The target is an immunoglobulin I-set domain-containing protein from Rotaria magnacalcarata.

Target sequence: MASDEDRIPKFVNIDEQYGSNRADSILFGFEQELKSVTVREGDSARLEAKIRLLSTSSNIQIDRSLLHVEWRLNDTHITSDHNPRYRFNSISEENLYWMDIRLCEQQDEGVYTIYISYDHDRFHDESSAYLFVDSELKKN

Starting nanobody, numbered sequentially along the chain: QVQLVETGGGLVQPGGSLRLSCTASGFDSDIDYMTWYRQAPGKQRELVAVISADGSRTNYTDSVRGRFTISRDNTKNMVYLQMNSLKPEDTAVYYCNVISKNSWGQGTQVTVSS

The two are predicted to dock like this:
């Protein structure tokens, strides 16, 4: 669930408004957000993000086992068990995460979200994209 | 950092119309897909409408299809939601959003009541 109430009105004040995903020593968020795409029925679609997770302090080391990544469609958690046409991939050392939707169908159209959290949800962020799936019924 | 300002909300009787406007600004001012969401008291925020970057594609949640129209003017970085045949169940705070960003404005209240 992408919840604006958890991230914007309830958790922002003057001193922390512009740095809520930044501790003094951790930068967390997206270097590359998801991008919306339009594909035709039967084509494959790819939704890709690159995260930012780094320490600005020599006293703090990044522990990647504390990083959690979750994908959602219309605010519902999705996995490859959910639909055999989904594939979820990553190159962790490059902070690169993507999903592929193979052989897209009309019902695949919707809002896809990648939710990221670090250190037991102490830092979290999300990015969303819309997938349009054009019907093959349209004349060329 | 994208800044979003929604305007145009208000109190209207059932069957009435309102036009919401959204101004998007940011340091890159890139054209992107835009959405309207709404949130009624005690409910989760829901997608209402989406428009592609060039405006050629739109979609709507079923409950507003045929009554609402999303549009955009990319020369002004403006997105609009024309709301016709309003019903009490359309009462909510309406938010626009650049779908790829995790940044939201204050929203604009729409109230439909007799």
């Amino acid at each position: 669930m992408a919840s604006d109430e958890d991230r914007i009105p309830k958790f922002v004040n003057i001193d922390e408004q512009y740095g809520s995903n930044r501790a003094d020593s951790i930068l967390f968020g997206f270097e590359q957000e998801l991008k919306s795409v339009t594909v035709r029925e039967g084509d494959s679609a790819r939704l890709e993000a690159k995260i930012r997770l780094l320490s600005t302090s020599s006293n703090i080391q990044i522990d990647r086992s504390l990083l959690h990544v979750e994908w959602r469609l219309n605010d519902t958690h999705i996995t490859s068990d959910h639909n055999p046409r989904y594939r979820f991939n990553s190159i962790s050392e490059e902070n690169l995460y993507w999903m592929d939707i193979r052989l897209c169908e009309q019902q695949d159209e919707g809002v896809y979200t990648i939710y990221i959290s670090y250190d037991h949800d102490r830092f979290h962020d999300e990015s969303s994209a819309y997938l349009f799936v054009d019907s093959e019924l349209k004349k060329n | 950092q994208v800044q979003l300002v929604e305007t145009g909300g208000g109190l209207v009787q059932p069957g009435g119309s309102l036009r919401l406007s959204c101004t998007a600004s940011g340091f890159d001012s890139d054209i992107d897909y835009m959405t309207w969401y709404r949130q009624a008291p005690g409910k989760q925020r829901e997608l209402v409408a989406v428009i592609s970057a060039d405006g050629s594609r739109t979609n709507y949640t079923d409950s507003v299809r045929g009554r609402f129209t999303i549009s955009r003017d990319n020369t002004k970085n403006m997105v609009y939601l024309q709301m016709n045949s309003l019903k009490p169940e359309d009462t909510a705070v309406y938010y626009c959003n650049v779908i790829s960003k995790n940044s939201w404005g204050q929203g604009t209240q729409v109230t439909v009541s007799s």

All structures and binding outcomes here are computer predictions rather than measurements.

Q: The binder's Ile99, in CDR3, rests against the target's Val111, Ser128, Ala129 and Tyr130. What does I99L do?

A: It is computed to be favorable and becomes the template, the design that later substitutions build on. Leucine gives up Val111 but keeps the rest, and the binder's Tyr33 gains a hydrogen bond to the backbone of target Thr38. Branching farther from the backbone may suit this strand better.

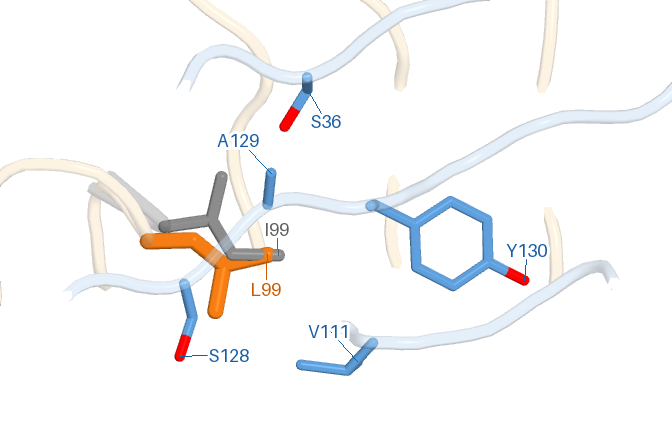
I99L beside target Val111, Ser128, Ala129 and Tyr130, with the old side chain gray, the new one orange and target residues blue. Dashes in these pictures mark polar contacts in a single prediction; the description keeps to bonds found in a majority of the models.

Q: Also in CDR3, Asn102 only grazes the target's Asp125 and Glu126. How does N102T fare?

A: This mutant is computed to be strongly unfavorable, and no reliable binding arrangement emerges. Such light contacts do not explain the loss; perhaps asparagine supports the loop's shape.

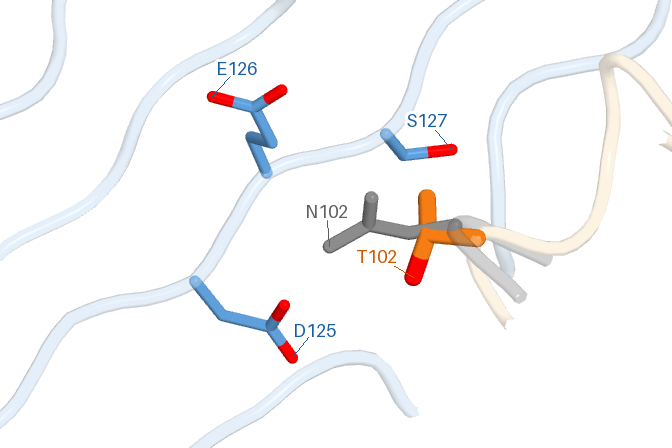
N102T, overlaid on the template's pose, near target Asp125, Glu126 and Ser127.

Q: The backbone of binder Ser100 hydrogen-bonds to target Ser127 and to the backbone of Ser128. What about S100T?

A: The computed effect is very unfavorable. Threonine loses those bonds and merely brushes target Glu33, Leu34, Ser127 and Ser128, while binder Tyr33 loses its hold on Val37 and the Thr38 backbone. The extra methyl group probably hinders close pairing of the backbones.

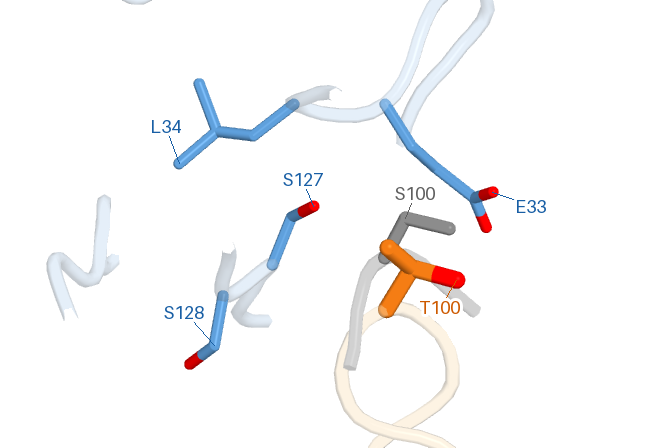
S100T with target Glu33, Leu34, Ser127 and Ser128.

Q: The binder's Thr58, in CDR2, skims target Phe132, and Asn102 skims Asp125 and Glu126. What comes of T58S/N102S?

A: The pair is computed to be unfavorable. Ser58 still skims Phe132, and Ser102 has no lasting contact. Either could be responsible, though the result fits a preference for asparagine at 102.

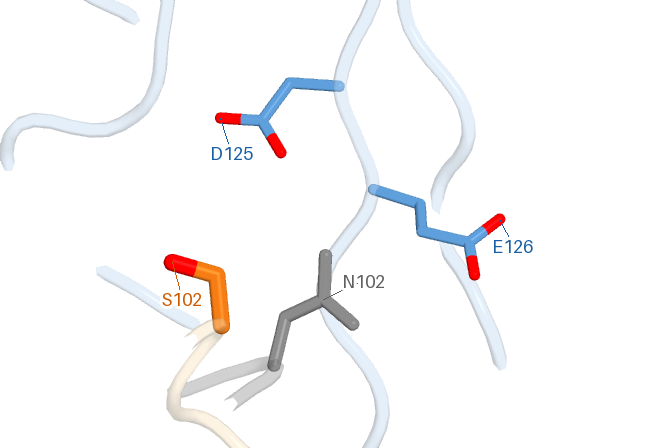
The N102S substitution near target Asp125 and Glu126.

Q: Arg57, in CDR2, lies against target Phe132 and Asp134, forming a salt bridge with the latter. What happens with R57Y?

A: It is computed to be unfavorable. Tyrosine hydrogen-bonds to target Glu109 and meets Tyr130 and Phe132, but leaves Asp134. The binder shifts, gaining contacts elsewhere while its Tyr33 lets go of target Val37 and Thr38. A rigid ring may fit here less easily than a flexible chain.

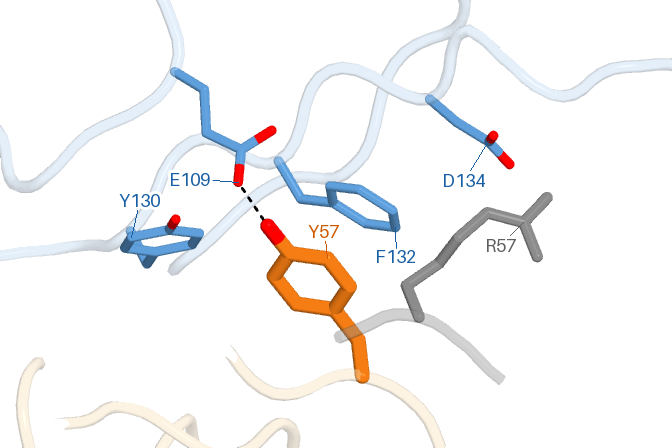
R57Y with target Glu109, Tyr130, Phe132 and Asp134.

Q: The binder's Ser52, also in CDR2, sits against target Phe132. What if S52G removes its side chain?

A: The result is computed to be unfavorable. Glycine scarcely reaches Phe132, and binder Tyr33 loses its bond to the target's Thr38 backbone. Serine seems to fill a small space usefully.

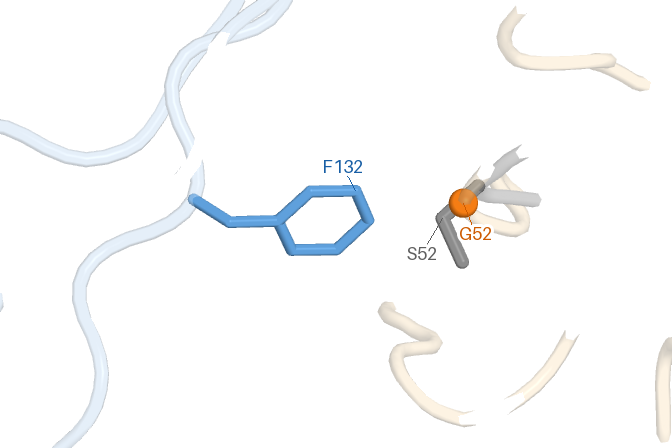
S52G beside target Phe132.

Q: And if S52Y puts a large ring where that serine meets the target's Phe132?

A: That is computed to be highly unfavorable. Tyrosine still contacts Phe132, but binder Tyr33 trades target Val37 and Thr38 for Ala129 and Tyr130, and binder Asp32 bonds to target Ser36. The bulk probably forces a poorer fit around it.

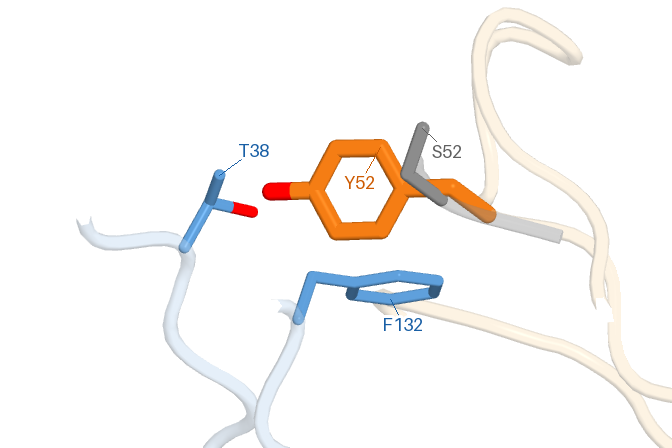
S52Y with target Thr38 and Phe132.

Q: Binder Arg57 holds target Phe132 and Asp134, while Leu99 covers Ser128, Ala129 and Tyr130. How does R57L/L99I compare with the template?

A: Together they are computed to be unfavorable. The binder moves, Leu57 meets target Thr38 and Phe132 without reaching Asp134, and Ile99 swaps Ser128 for Val111. Undoing the earlier gain at 99 could account for this, so the effect of Leu57 is uncertain.

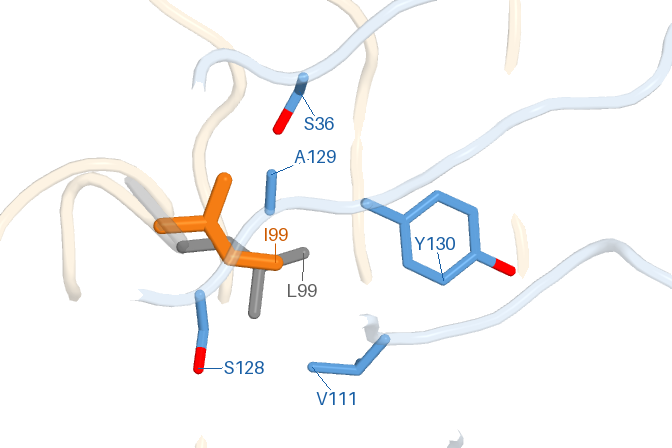
The L99I substitution among target Ser36, Val111, Ser128, Ala129 and Tyr130.

Q: Near Arg57 and its partners Phe132 and Asp134, the binder's Asn59 hydrogen-bonds to target Glu109 and Tyr130. What follows from R57L/N59W?

A: The combination is computed to be severely unfavorable, and the binder cannot be placed with confidence. Tryptophan may crowd a site suited to a small polar group, but its effect cannot be separated from leucine's.

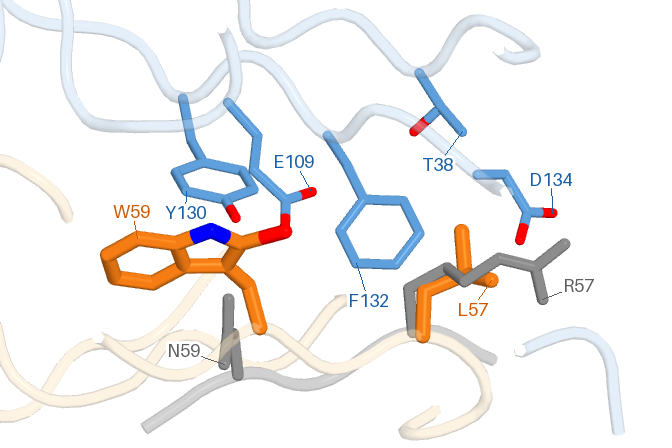
R57L/N59W with target Thr38, Glu109, Tyr130, Phe132 and Asp134.

Q: Ser29, in CDR1, has no lasting contact with the target. Does S29F matter?

A: It is computed to be favorable, and this mutant is the new template. Phenylalanine makes no lasting contact either, so the interface offers no explanation. An effect on CDR1's shape is possible.

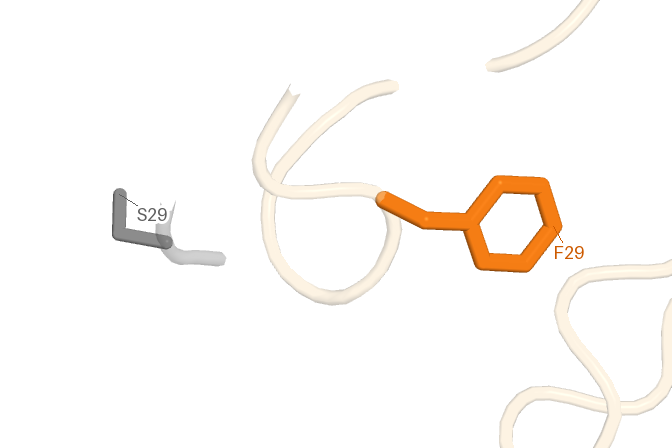
S29F, with the earlier binder overlaid on the new pose and no target residue close enough to draw.

Q: In this template, binder Asn102 rests on target Glu126. What does the longer amide of N102Q do?

A: Lengthening it is computed to be unfavorable, although glutamine keeps Glu126 and adds a hydrogen bond to target Ser128. An extra bond need not help, and asparagine's particular geometry may matter more.

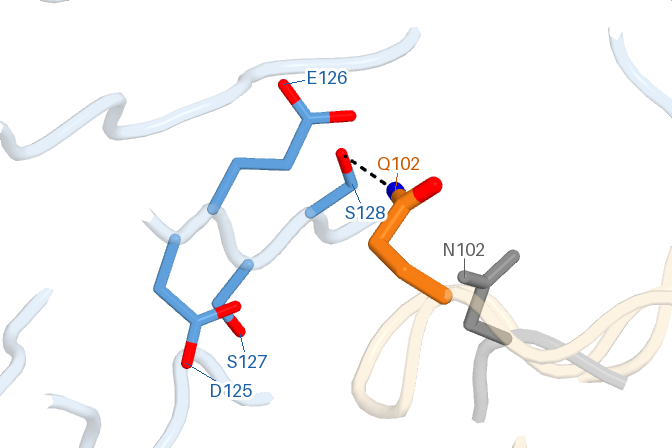
N102Q with target Asp125, Glu126, Ser127 and Ser128.

Q: In CDR1, Asp32 has no steady partner, whereas Tyr33 lies against target Ser36, Val37 and Phe132 and hydrogen-bonds to Thr38. What is the effect of D32E/Y33A?

A: The double mutant is computed to be favorable and takes over as the template. Glu32 remains free and Ala33 just grazes target Ser36. The binder shifts, and its Lys101 no longer presses against target Glu33. Removing the ring may let the other loops settle better, but neither substitution is tested alone.

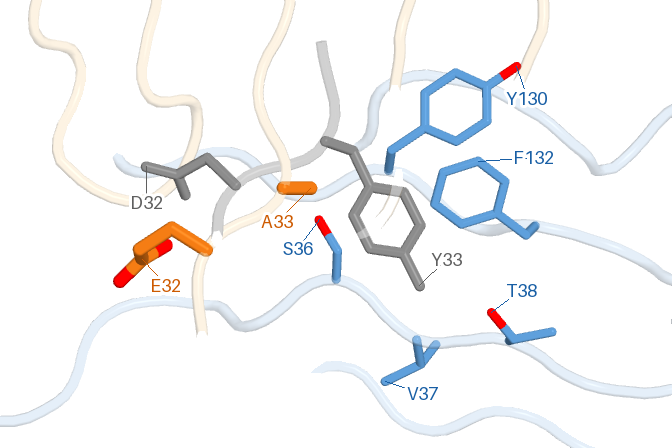
D32E/Y33A with target Ser36, Val37, Thr38, Tyr130 and Phe132.

Q: Binder Arg57 now forms salt bridges with target Glu109 and Asp134, and still leans on Phe132. What does R57K change?

A: It is computed to be about neutral, so the template stays. The binder shifts, and lysine keeps Phe132 and the Asp134 bridge but loses Glu109. That bridge appears dispensable.

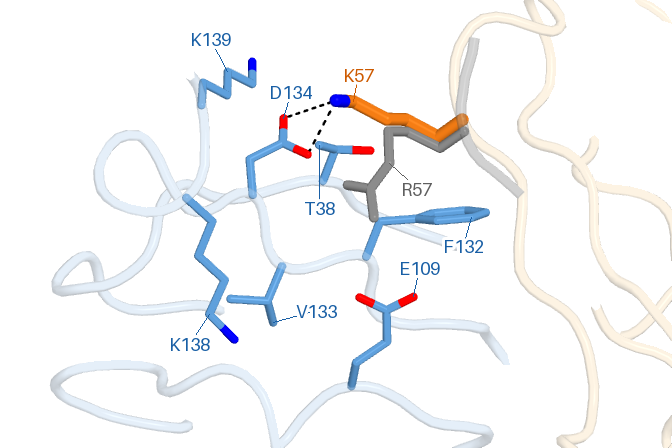
R57K with target Thr38, Glu109, Phe132 and Asp134.

Q: R57M/S103M removes the charge facing target Glu109 and Asp134, and replaces a CDR3 serine with no steady contact. What results?

A: The computed effect is again roughly neutral, and the template is kept. Met57 lies against target Phe132 and Asp134, while Met103 stays clear. Unless the substitutions offset each other, a long, flexible chain at 57 seems to matter more than charge.

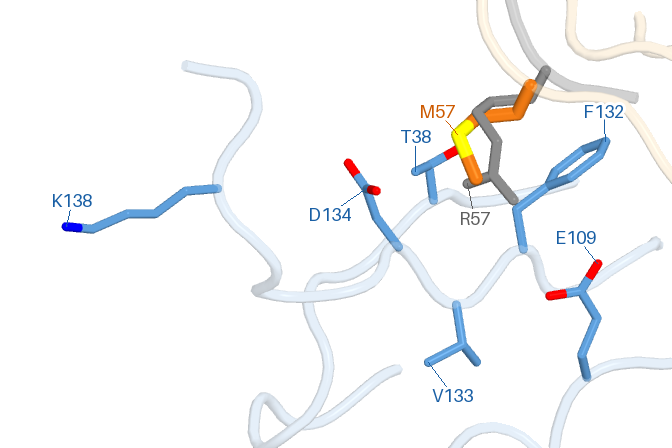
The R57M substitution with target Thr38, Glu109, Phe132 and Asp134.

Q: With binder Ser52 against target Phe132 and Ser103 free, how does S52N/S103P do?

A: This mutant is computed to be unfavorable. Asn52 keeps Phe132, and Pro103 brushes target Arg7. Asparagine may be too large, or proline may constrain CDR3; the pair cannot tell us which.

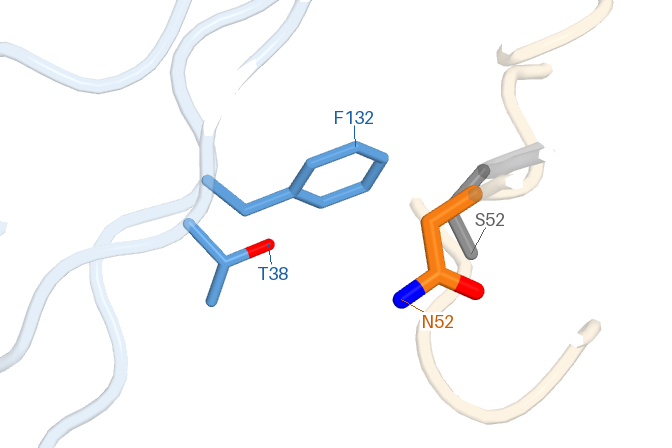
The S52N substitution with target Thr38 and Phe132.

Q: Binder Asn59 bonds to target Glu109 and Tyr130, while Leu99 covers Ser128, Ala129 and Tyr130 and pairs its backbone with Ser128. What about N59G/L99Y?

A: The change is computed to be strongly unfavorable. Gly59 only skims target Tyr130 and Phe132, and Tyr99 moves to Lys35. In the shifted pose, binder Leu47 takes over target Ser128 and Ala129, Ser52 leaves Phe132, and Ser100 loses its backbone bonds. Lost hydrogen bonds at 59 and excess bulk at 99 could both contribute.

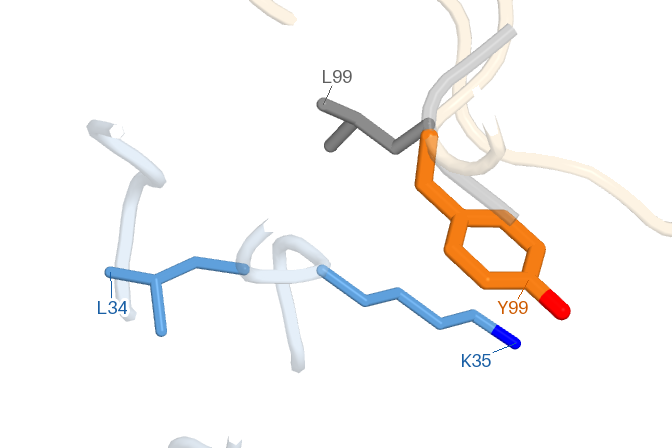
The L99Y substitution near target Leu34 and Lys35, with the earlier binder overlaid on the new pose.

The best design carries S29F/D32E/Y33A/I99L. It has a confidently modelled interface and is predicted to bind far better than the starting nanobody.

Final sequence: QVQLVETGGGLVQPGGSLRLSCTASGFDFDIEAMTWYRQAPGKQRELVAVISADGSRTNYTDSVRGRFTISRDNTKNMVYLQMNSLKPEDTAVYYCNVLSKNSWGQGTQVTVSS

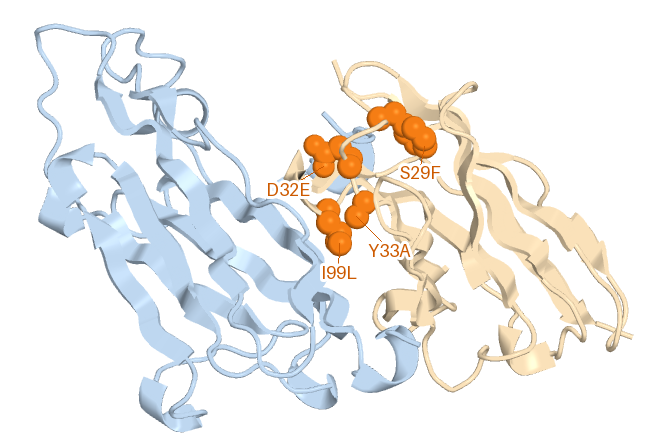
The final complex, with the target pale blue, the binder pale orange and the side chains that differ from the start as orange spheres.

The predictions favor a binder that follows the target's strand from Glu126 to Asp134. In CDR3, that means leucine at 99 over target Ser128, Ala129 and Tyr130, serine at 100 for close backbone pairing, and asparagine at 102 beside Glu126. Binder Lys101 forms a salt bridge with target Glu33, though it is never varied.

In CDR2, the binder's Val50, also untested, and a small serine at 52 meet target Phe132, while Asn59 bonds to Glu109 and Tyr130. Position 57 appears to want a long, flexible chain such as arginine, lysine or probably methionine. In CDR1, the predictions favor Phe29 and the pairing of Glu32 with Ala33, despite little direct contact.

They disfavor threonine at 100, threonine or glutamine at 102, glycine at 52, and tyrosine at 52 or 57. Replacing Asn59 or putting a ring at 99 also looks risky, although that evidence comes only from double mutants.